# Substitutions in a minibinder against a Pseudonocardiaceae polyketide cyclase family protein

The target is a Pseudonocardiaceae protein of the polyketide cyclase/dehydrase/lipid transport family, possibly a single domain of it. The site consists mostly of strands and loops, with hydrophobic and charged side chains close together. The binder is a 65-residue minibinder that presents two helices to this surface.

Target sequence: MRLSTDLAAAPEDVWRHVTSFAGINDELRPLLSMTVPPALRGRAALDAAAPAVPVRLGRSVLLLFGVLPVECDDIGLVEFEPPHRFLERSRMLTADVWEHERTVAPLPAGHCRVTDRVRFHARFPPAGLVLGWTVPRLFRHRHARLAARFGRSPAVS

Starting binder sequence: NIKELIEKFINKLEKLDDEVEKLEKRMAENPKFSEKSKYAVQEKYFLEYIRLMVEFLEEFFKEAQ

In silico complex, binder last:
């Protein structure tokens, strides 16, 4: 799965937002929320800590509509290239492999392009069907949330 | 009380993930584990995951009444 969206905001502002749990949860709401791993409590953004990779950030639980715990996400960063790129490799209850690359690339006029690339391997066949349907729709929602927050870039669609 | 229920089940999911991780490590360290054994383990944890979801929903609807 690959998805890009052009935003009418500075790459640095978008990067700070998308590398914080507050920003990640702004992208996910109202469908999902993520708990903050204990080791990361009190951090504004990952970028401020500039972690040495590879690193395990800890467990986050995903809550459907903020109430139903549906997933445990053991988050790992394998590449971290602020302010432009990260590569996450995580373990989940429904997927033994979750890889997510996000890039924030500059565009003219001080705008930027956010690109997500996701690969996963489900632990069991029913999860594969659910993830195959859910993941693209979740990332479309996240990009719509980013566009609502930052504005879409009018130069490219 | 709903908050306490949510926290209870967050902890249960984390414990389930702990068990999965420990078993995956033991399987990687023991070359005698078969593909059949791996599938049996995956089925066990899938059923436990489903059971936790059902248990949460049952308790959630009791609190809503």
């Amino acid at each position: 799965m690959r998805l890009s969206t052009d935003l009418a905001a500075a790459p640095e502002d978008v990067w700070r937002h998308v590398t914080s749990f507050a920003g990640i949860n702004d992208e996910l709401r109202p469908l999902l929320s993520m708990t903050v791993p204990p080791a990361l409590r009190g951090r504004a953004a990952l970028d401020a800590a500039a972690p040495a990779v590879p690193v395990r950030l800890g467990r986050s639980v995903l809550l459907l509509f903020g109430v139903l715990p549906v997933e445990c996400d053991d988050i790992g960063l394998v590449e971290f290239e602020p302010p432009h790129r990260f590569l996450e490799r995580s373990r989940m209850l429904t997927a033994d492999v979750w890889e997510h690359e996000r890039t924030v690339a500059p565009l003219p006029a001080g705008h930027c392009r956010v690109t997500d690339r996701v690969r996963f391997h489900a632990r069991f066949p029913p999860a594969g069907l659910v993830l195959g349907w859910t993941v693209p729709r979740l990332f479309r929602h996240r990009h719509a949330r980013l566009a609502a927050r930052f504005g879409r870039s009018p130069a490219v669609s | 009380n709903i908050k306490e229920l949510i926290e209870k089940f967050i902890n249960k999911l984390e414990k389930l993930d702990d068990e999965v991780e420990k078993l995956e490590k033991r399987m990687a360290e023991n070359p005698k584990f078969s593909e059949k054994s791996k599938y049996a383990v995956q089925e066990k944890y899938f059923l436990e995951y489903i059971r936790l979801m059902v248990e949460f929903l049952e308790e959630f609807f009791k609190e809503a009444q």

The binder's first helix runs from a hydrophobic patch (target Val61, Leu63, Val67 and Pro69), past Leu93, to a charged region (Arg59, Asp74, Arg91 and Arg123). Its second helix meets target Val67 through Val70, Phe124 and Pro126. All structures and binding changes here are computed, not measured. Every substitution is in the binder, and each variant is made from the running best, initially the starting sequence.

1. Predicted affinity after p.Tyr49Phe stands about level with that of the running best. Tyr49, on the second helix, hydrogen bonds to the backbone of target Val70. Phenylalanine gives up that bond but still rests against Val70 and also touches target Leu93, which suggests that the hydroxyl adds little overall. Tyr49 stays.

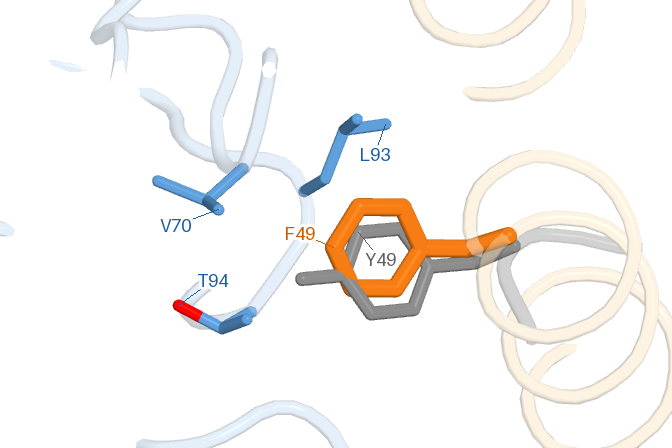
p.Tyr49Phe beside target Val70, Leu93 and Thr94, with the old side chain gray, the new one orange and target residues blue. In every panel, a dashed line is a polar contact in that particular model; the text goes by what most predictions agree on, which may be fewer bonds.

2. p.Asp17Glu yields a binder predicted to grip the target far less firmly than the running best. Asp17, on the first helix, forms salt bridges with target Arg59 and Arg91 but also lies near the like-charged Asp74. The variant cannot be placed reliably on the target, so its contacts are unknown. A longer acid may fit this mixture of charges poorly. Asp17 is retained.

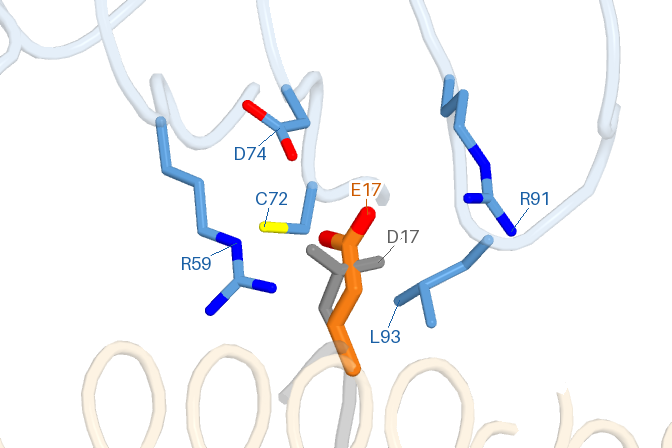
p.Asp17Glu with target Arg59, Cys72, Asp74, Arg91 and Leu93.

3. The sequence containing p.Tyr45Leu is predicted to bind more tightly. Tyr45, on the second helix, has no consistent partner, whereas leucine settles against target Phe124. Binder Leu13 also gains contact with target Glu71. A compact, nonpolar side chain probably fits better beside the Phe124 ring. This variant becomes the running best.

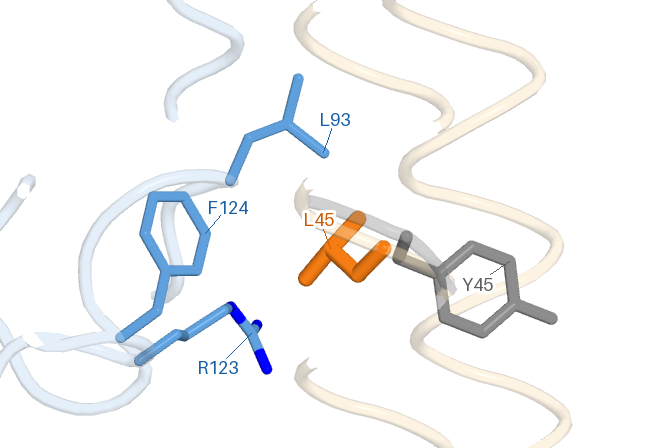
p.Tyr45Leu with target Leu93, Arg123 and Phe124.

4. Computed affinity after p.Asp17Glu, p.Lys38Val, p.Glu48Lys and p.Met53Ala stands far below that of the running best, and no dependable binding arrangement emerges. Binder Lys38 and Glu48 have no regular target partners, while Met53 lies against target Pro69 and Val70. Glu17 was damaging alone and could account for the loss, leaving the effects of the others unknown. None is kept.

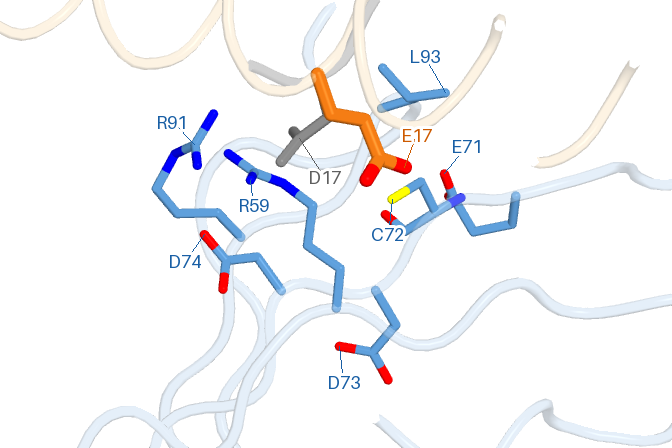
p.Asp17Glu near target Arg59, Asp74 and Arg91, with the variant laid onto the earlier design's pose.

5. p.Val20Gly gives a binder with a far weaker predicted grip. Val20, on the first helix, only grazes target Arg91 and Arg123, and glycine loses even that. On the other helix, Leu45 parts from target Phe124 and Phe46 from Pro126. Glycine favors helices poorly, so it may unsettle the structure supporting those contacts. Val20 stays.

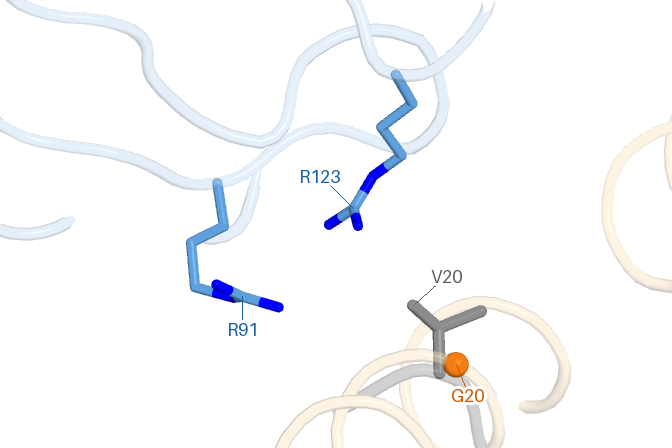
p.Val20Gly with target Arg91 and Arg123.

6. The sequence containing p.Glu14Arg, p.Asp17Trp, p.Glu21Val and p.Phe56Ile is predicted to bind far more loosely, and its placement is uncertain. It removes the acids that pair with target Arg56, Arg59 and Arg91, adds a positive charge near Arg59, and takes away the ring lying against target Leu68 and Pro69. Any of these could contribute, and the whole set is dropped.

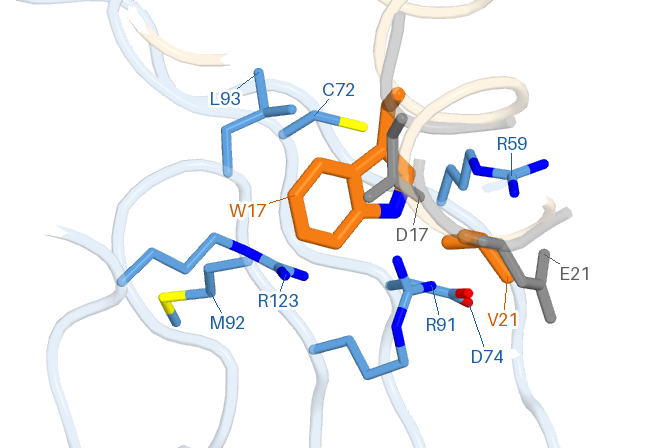
p.Asp17Trp and p.Glu21Val near target Arg59, Asp74, Arg91 and Arg123, with the variant laid onto the earlier design's pose.

7. Predicted affinity after p.Asp17Tyr stands above that of the running best. Tyrosine forfeits the aspartate's salt bridges but hydrogen bonds to target Asp74, keeps contact with Arg59, Cys72 and Leu93, and reaches Met92. Binder Glu21 exchanges its salt bridge with target Arg59 for one with Arg123. The gain plausibly comes from broader packing and from replacing repulsion at Asp74 with a hydrogen bond. Tyr17 is carried forward.

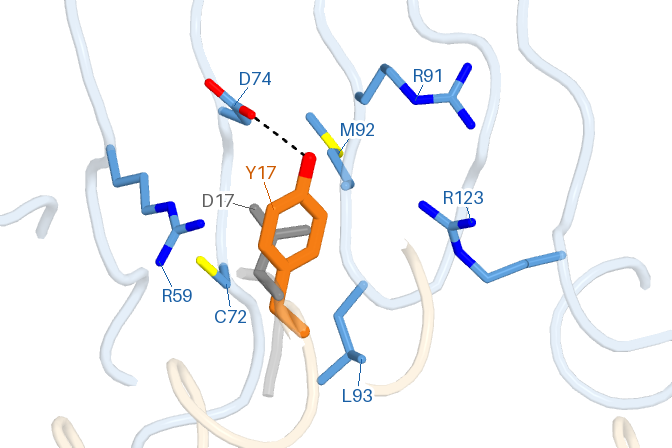
p.Asp17Tyr with target Arg59, Cys72, Asp74, Met92 and Leu93.

8. p.Lys32Ser yields a binder expected to grip about as firmly as the running best. Position 32 lies in the binder's connecting loop, where neither side chain engages the target, consistent with the lack of effect. Lys32 remains.

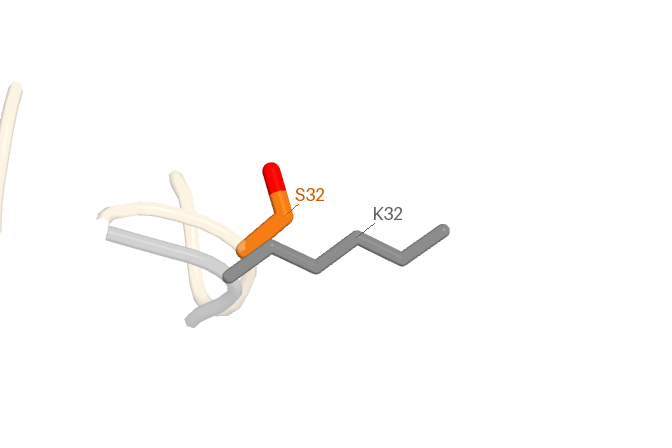
p.Lys32Ser, with no target residue near enough to draw.

9. The sequence containing p.Asp18Glu binds with essentially unchanged predicted tightness. Both acids reach from the first helix to form a salt bridge with target Arg59, and glutamate also leans against it. This position apparently accommodates either length. Asp18 stays.

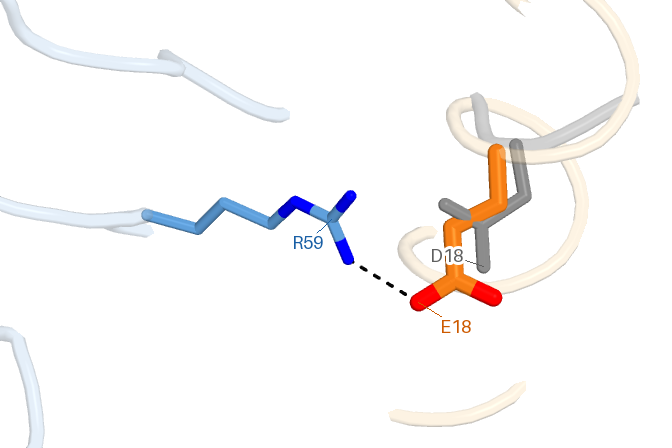
p.Asp18Glu with target Arg59.

10. Modelled affinity after p.Glu21Met stands about level with that of the running best. Glu21 forms salt bridges with target Arg91 and Arg123, which methionine merely brushes. The bridges may be worth little overall, as is common where charges can interact with water instead. Glu21 is retained.

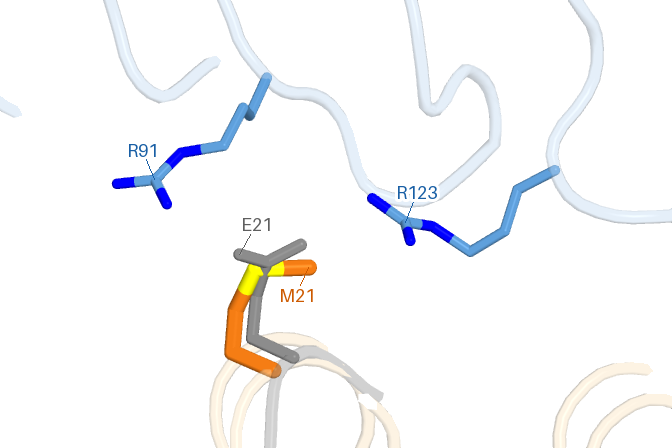
p.Glu21Met with target Arg91 and Arg123.

11. p.Leu13His leaves the predicted grip about as firm as before. Leu13, on the first helix, touches target Pro69, Val70, Glu71 and Leu93. Histidine keeps only Pro69 and Val70 but hydrogen bonds to the Pro69 backbone, while binder Ile10 loses touch with that proline. The new bond may offset the reduced packing. Leu13 stays.

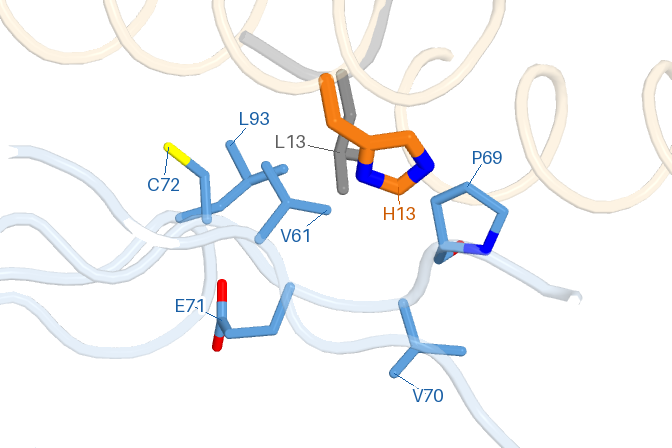
p.Leu13His with target Pro69, Val70, Glu71 and Leu93.

12. The sequence containing p.Leu23Ala, p.Phe33Tyr, p.Gln42Lys and p.Glu55Asp is predicted to bind more tightly. Binder positions 23, 33 and 55 have no lasting contact with the target before or after. On the second helix, Gln42 only skims target Arg123 and Phe124, whereas lysine lies against Phe124, although binder Val20 loses contact with target Leu93. Lysine's long hydrocarbon stem could suit the aromatic ring, but its contribution is not isolated. All four substitutions enter the running best.

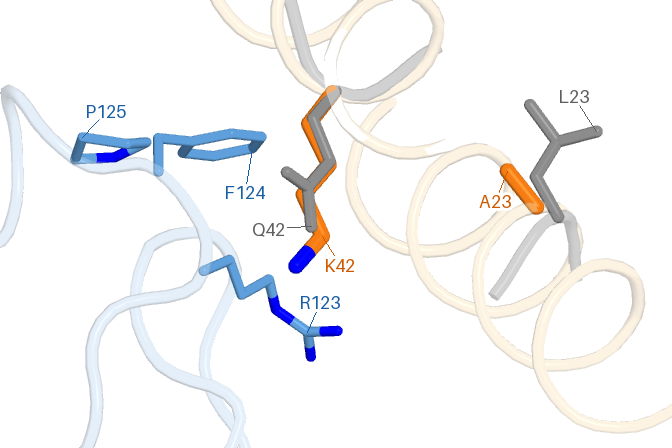
p.Gln42Lys and p.Leu23Ala with target Arg123, Phe124 and Pro125.

13. Predicted affinity after p.Met53Leu stands roughly level with that of the running best. Met53, on the second helix, now touches target Leu68 and Val70, while leucine reaches only Val70. A somewhat shorter hydrophobic side chain appears sufficient. Met53 stays.

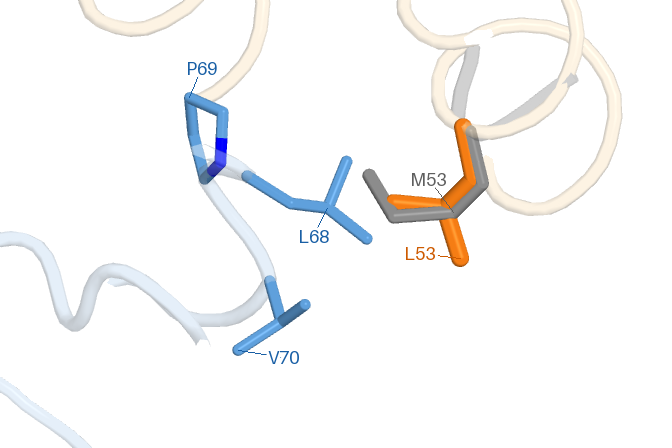
p.Met53Leu with target Leu68, Pro69 and Val70.

14. p.Val20Pro yields a binder predicted to grip far less firmly. Proline still touches target Arg123, as valine does, but binder Lys42 loses target Phe124 and Tyr49 loses Thr94. Binder Glu24 shifts against the arginines, gaining a salt bridge with target Arg91. Proline cannot donate the backbone hydrogen bond that a helix needs, so, as with glycine, a disturbed helix is the likely cause. Val20 is retained.

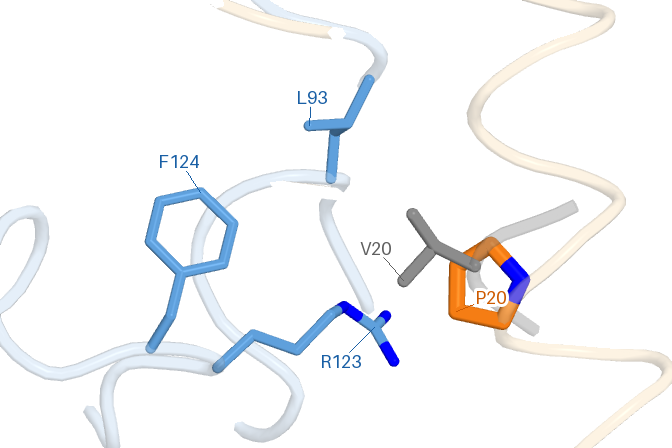
p.Val20Pro with target Leu93, Arg123 and Phe124.

15. The sequence containing p.Leu13Trp, p.Asp18Tyr, p.Glu24Gly and p.Phe56Ile is predicted to bind far more loosely. Trp13 keeps leucine's partners and adds a hydrogen bond to the backbone of target Glu71. However, Tyr18 and Gly24 lose the salt bridges to target Arg59 and Arg123, respectively, and Ile56 keeps target Pro69 but loses Val67 and Leu68. Binder Ile6, Ile10 and Lys42 also shed contacts. No single substitution can be blamed, and none is kept.

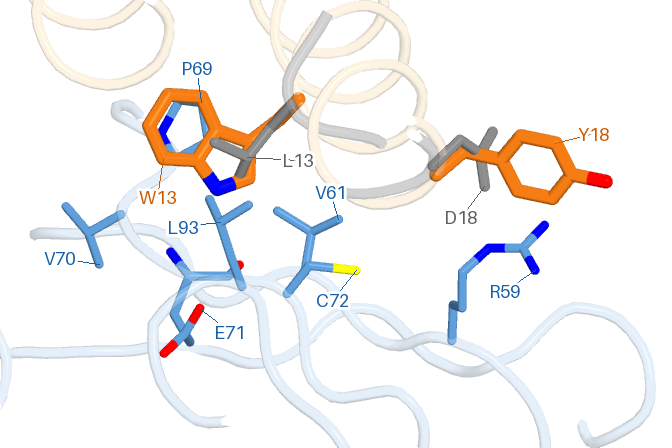
p.Leu13Trp and p.Asp18Tyr with target Arg59, Pro69, Val70, Glu71 and Leu93.

16. Computed affinity after p.Ile6Thr, p.Phe9Tyr, p.Glu24Ala and p.Met53Ile stands about level with that of the running best. Thr6 preserves contact with target Leu63 and Val67 and adds a hydrogen bond to the Val67 backbone. Tyr9 and Ile53 keep their predecessors' partners. Ala24 gives up the salt bridge to target Arg123 but also removes a negative charge near Asp96. These effects may be small or may cancel. The running best is unchanged.

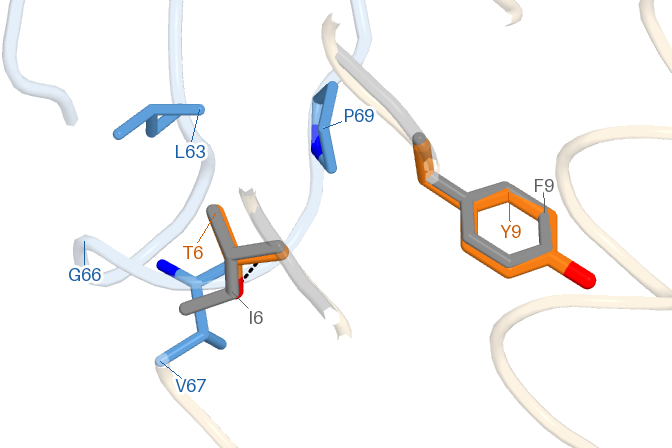
p.Ile6Thr and p.Phe9Tyr with target Leu63, Gly66, Val67 and Pro69.

17. p.Phe9Tyr alone gives a binder expected to grip about as firmly as the running best. Either ring extends from the first helix to rest against target Pro69, a common pairing for aromatic side chains, and the hydroxyl finds no target partner. Phe9 stays.

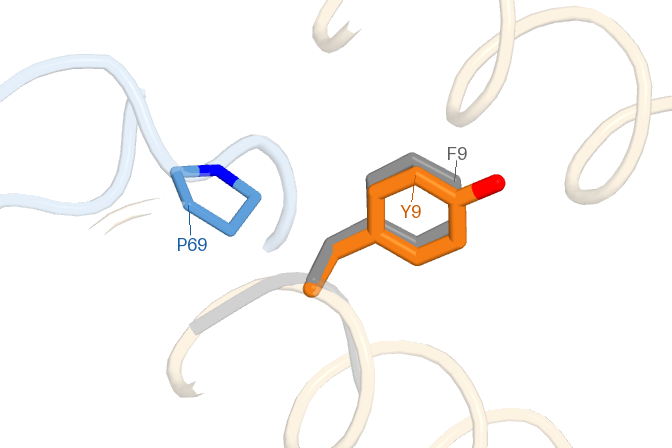
p.Phe9Tyr with target Pro69.

18. The sequence containing p.Arg26Gln binds with much the same predicted tightness. Neither side chain at this first-helix position engages the target, so the lost charge seems unimportant. Arg26 remains.

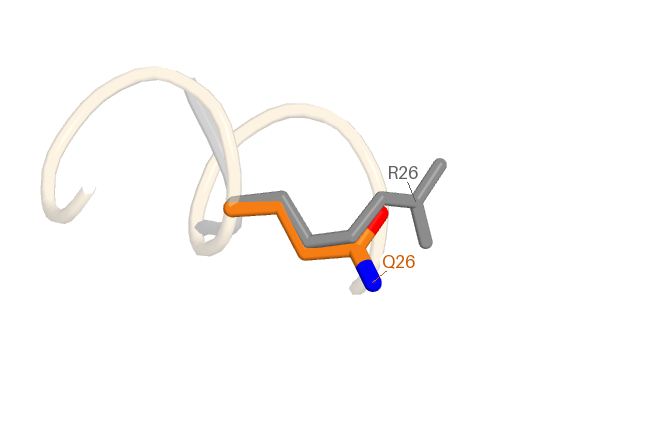
p.Arg26Gln, with no target residue near enough to draw.

The best design overall is variant 12, which carries p.Asp17Tyr, p.Leu23Ala, p.Phe33Tyr, p.Gln42Lys, p.Tyr45Leu and p.Glu55Asp. Its interface is modelled with confidence, and it is predicted to bind far more tightly than the starting binder.

Final binder sequence: NIKELIEKFINKLEKLYDEVEKAEKRMAENPKYSEKSKYAVKEKLFLEYIRLMVDFLEEFFKEAQ

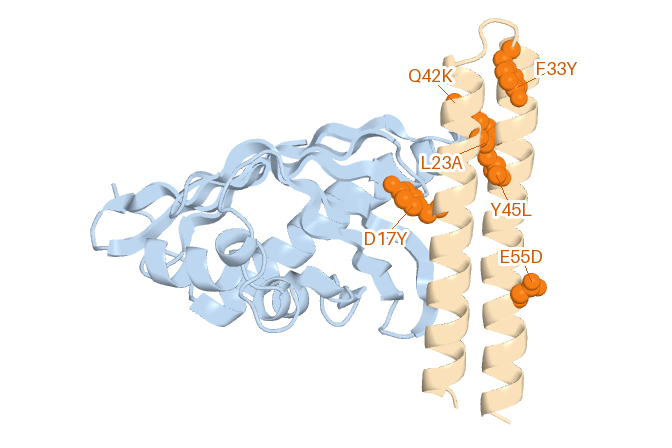
The final complex, with the target pale blue, the binder pale orange and side chains that differ from the start shown as orange spheres.

For this target, the predictions favor broad hydrophobic coverage. Binder Ile6, Phe9, Ile10, Leu13, Met53, Phe56 and Phe60 cover the patch from target Val61 to Val70, joined by an aromatic ring at position 49, while Leu16 meets target Leu93. Leucine is favored over tyrosine at position 45, where it joins Phe46 and Lys42 around target Phe124. At position 17, the preferred side chain is tyrosine, which combines packing with a hydrogen bond to target Asp74.

Acids at binder positions 18, 21 and 24 complement the target's arginines, although position 21 tolerates methionine and position 18 accepts either acid. The predictions argue against glutamate at position 17 and against glycine or proline at position 20, where valine probably helps preserve the helix. Isoleucine at position 56 appears only in combinations predicted to bind far more weakly, so keeping phenylalanine there is the cautious choice.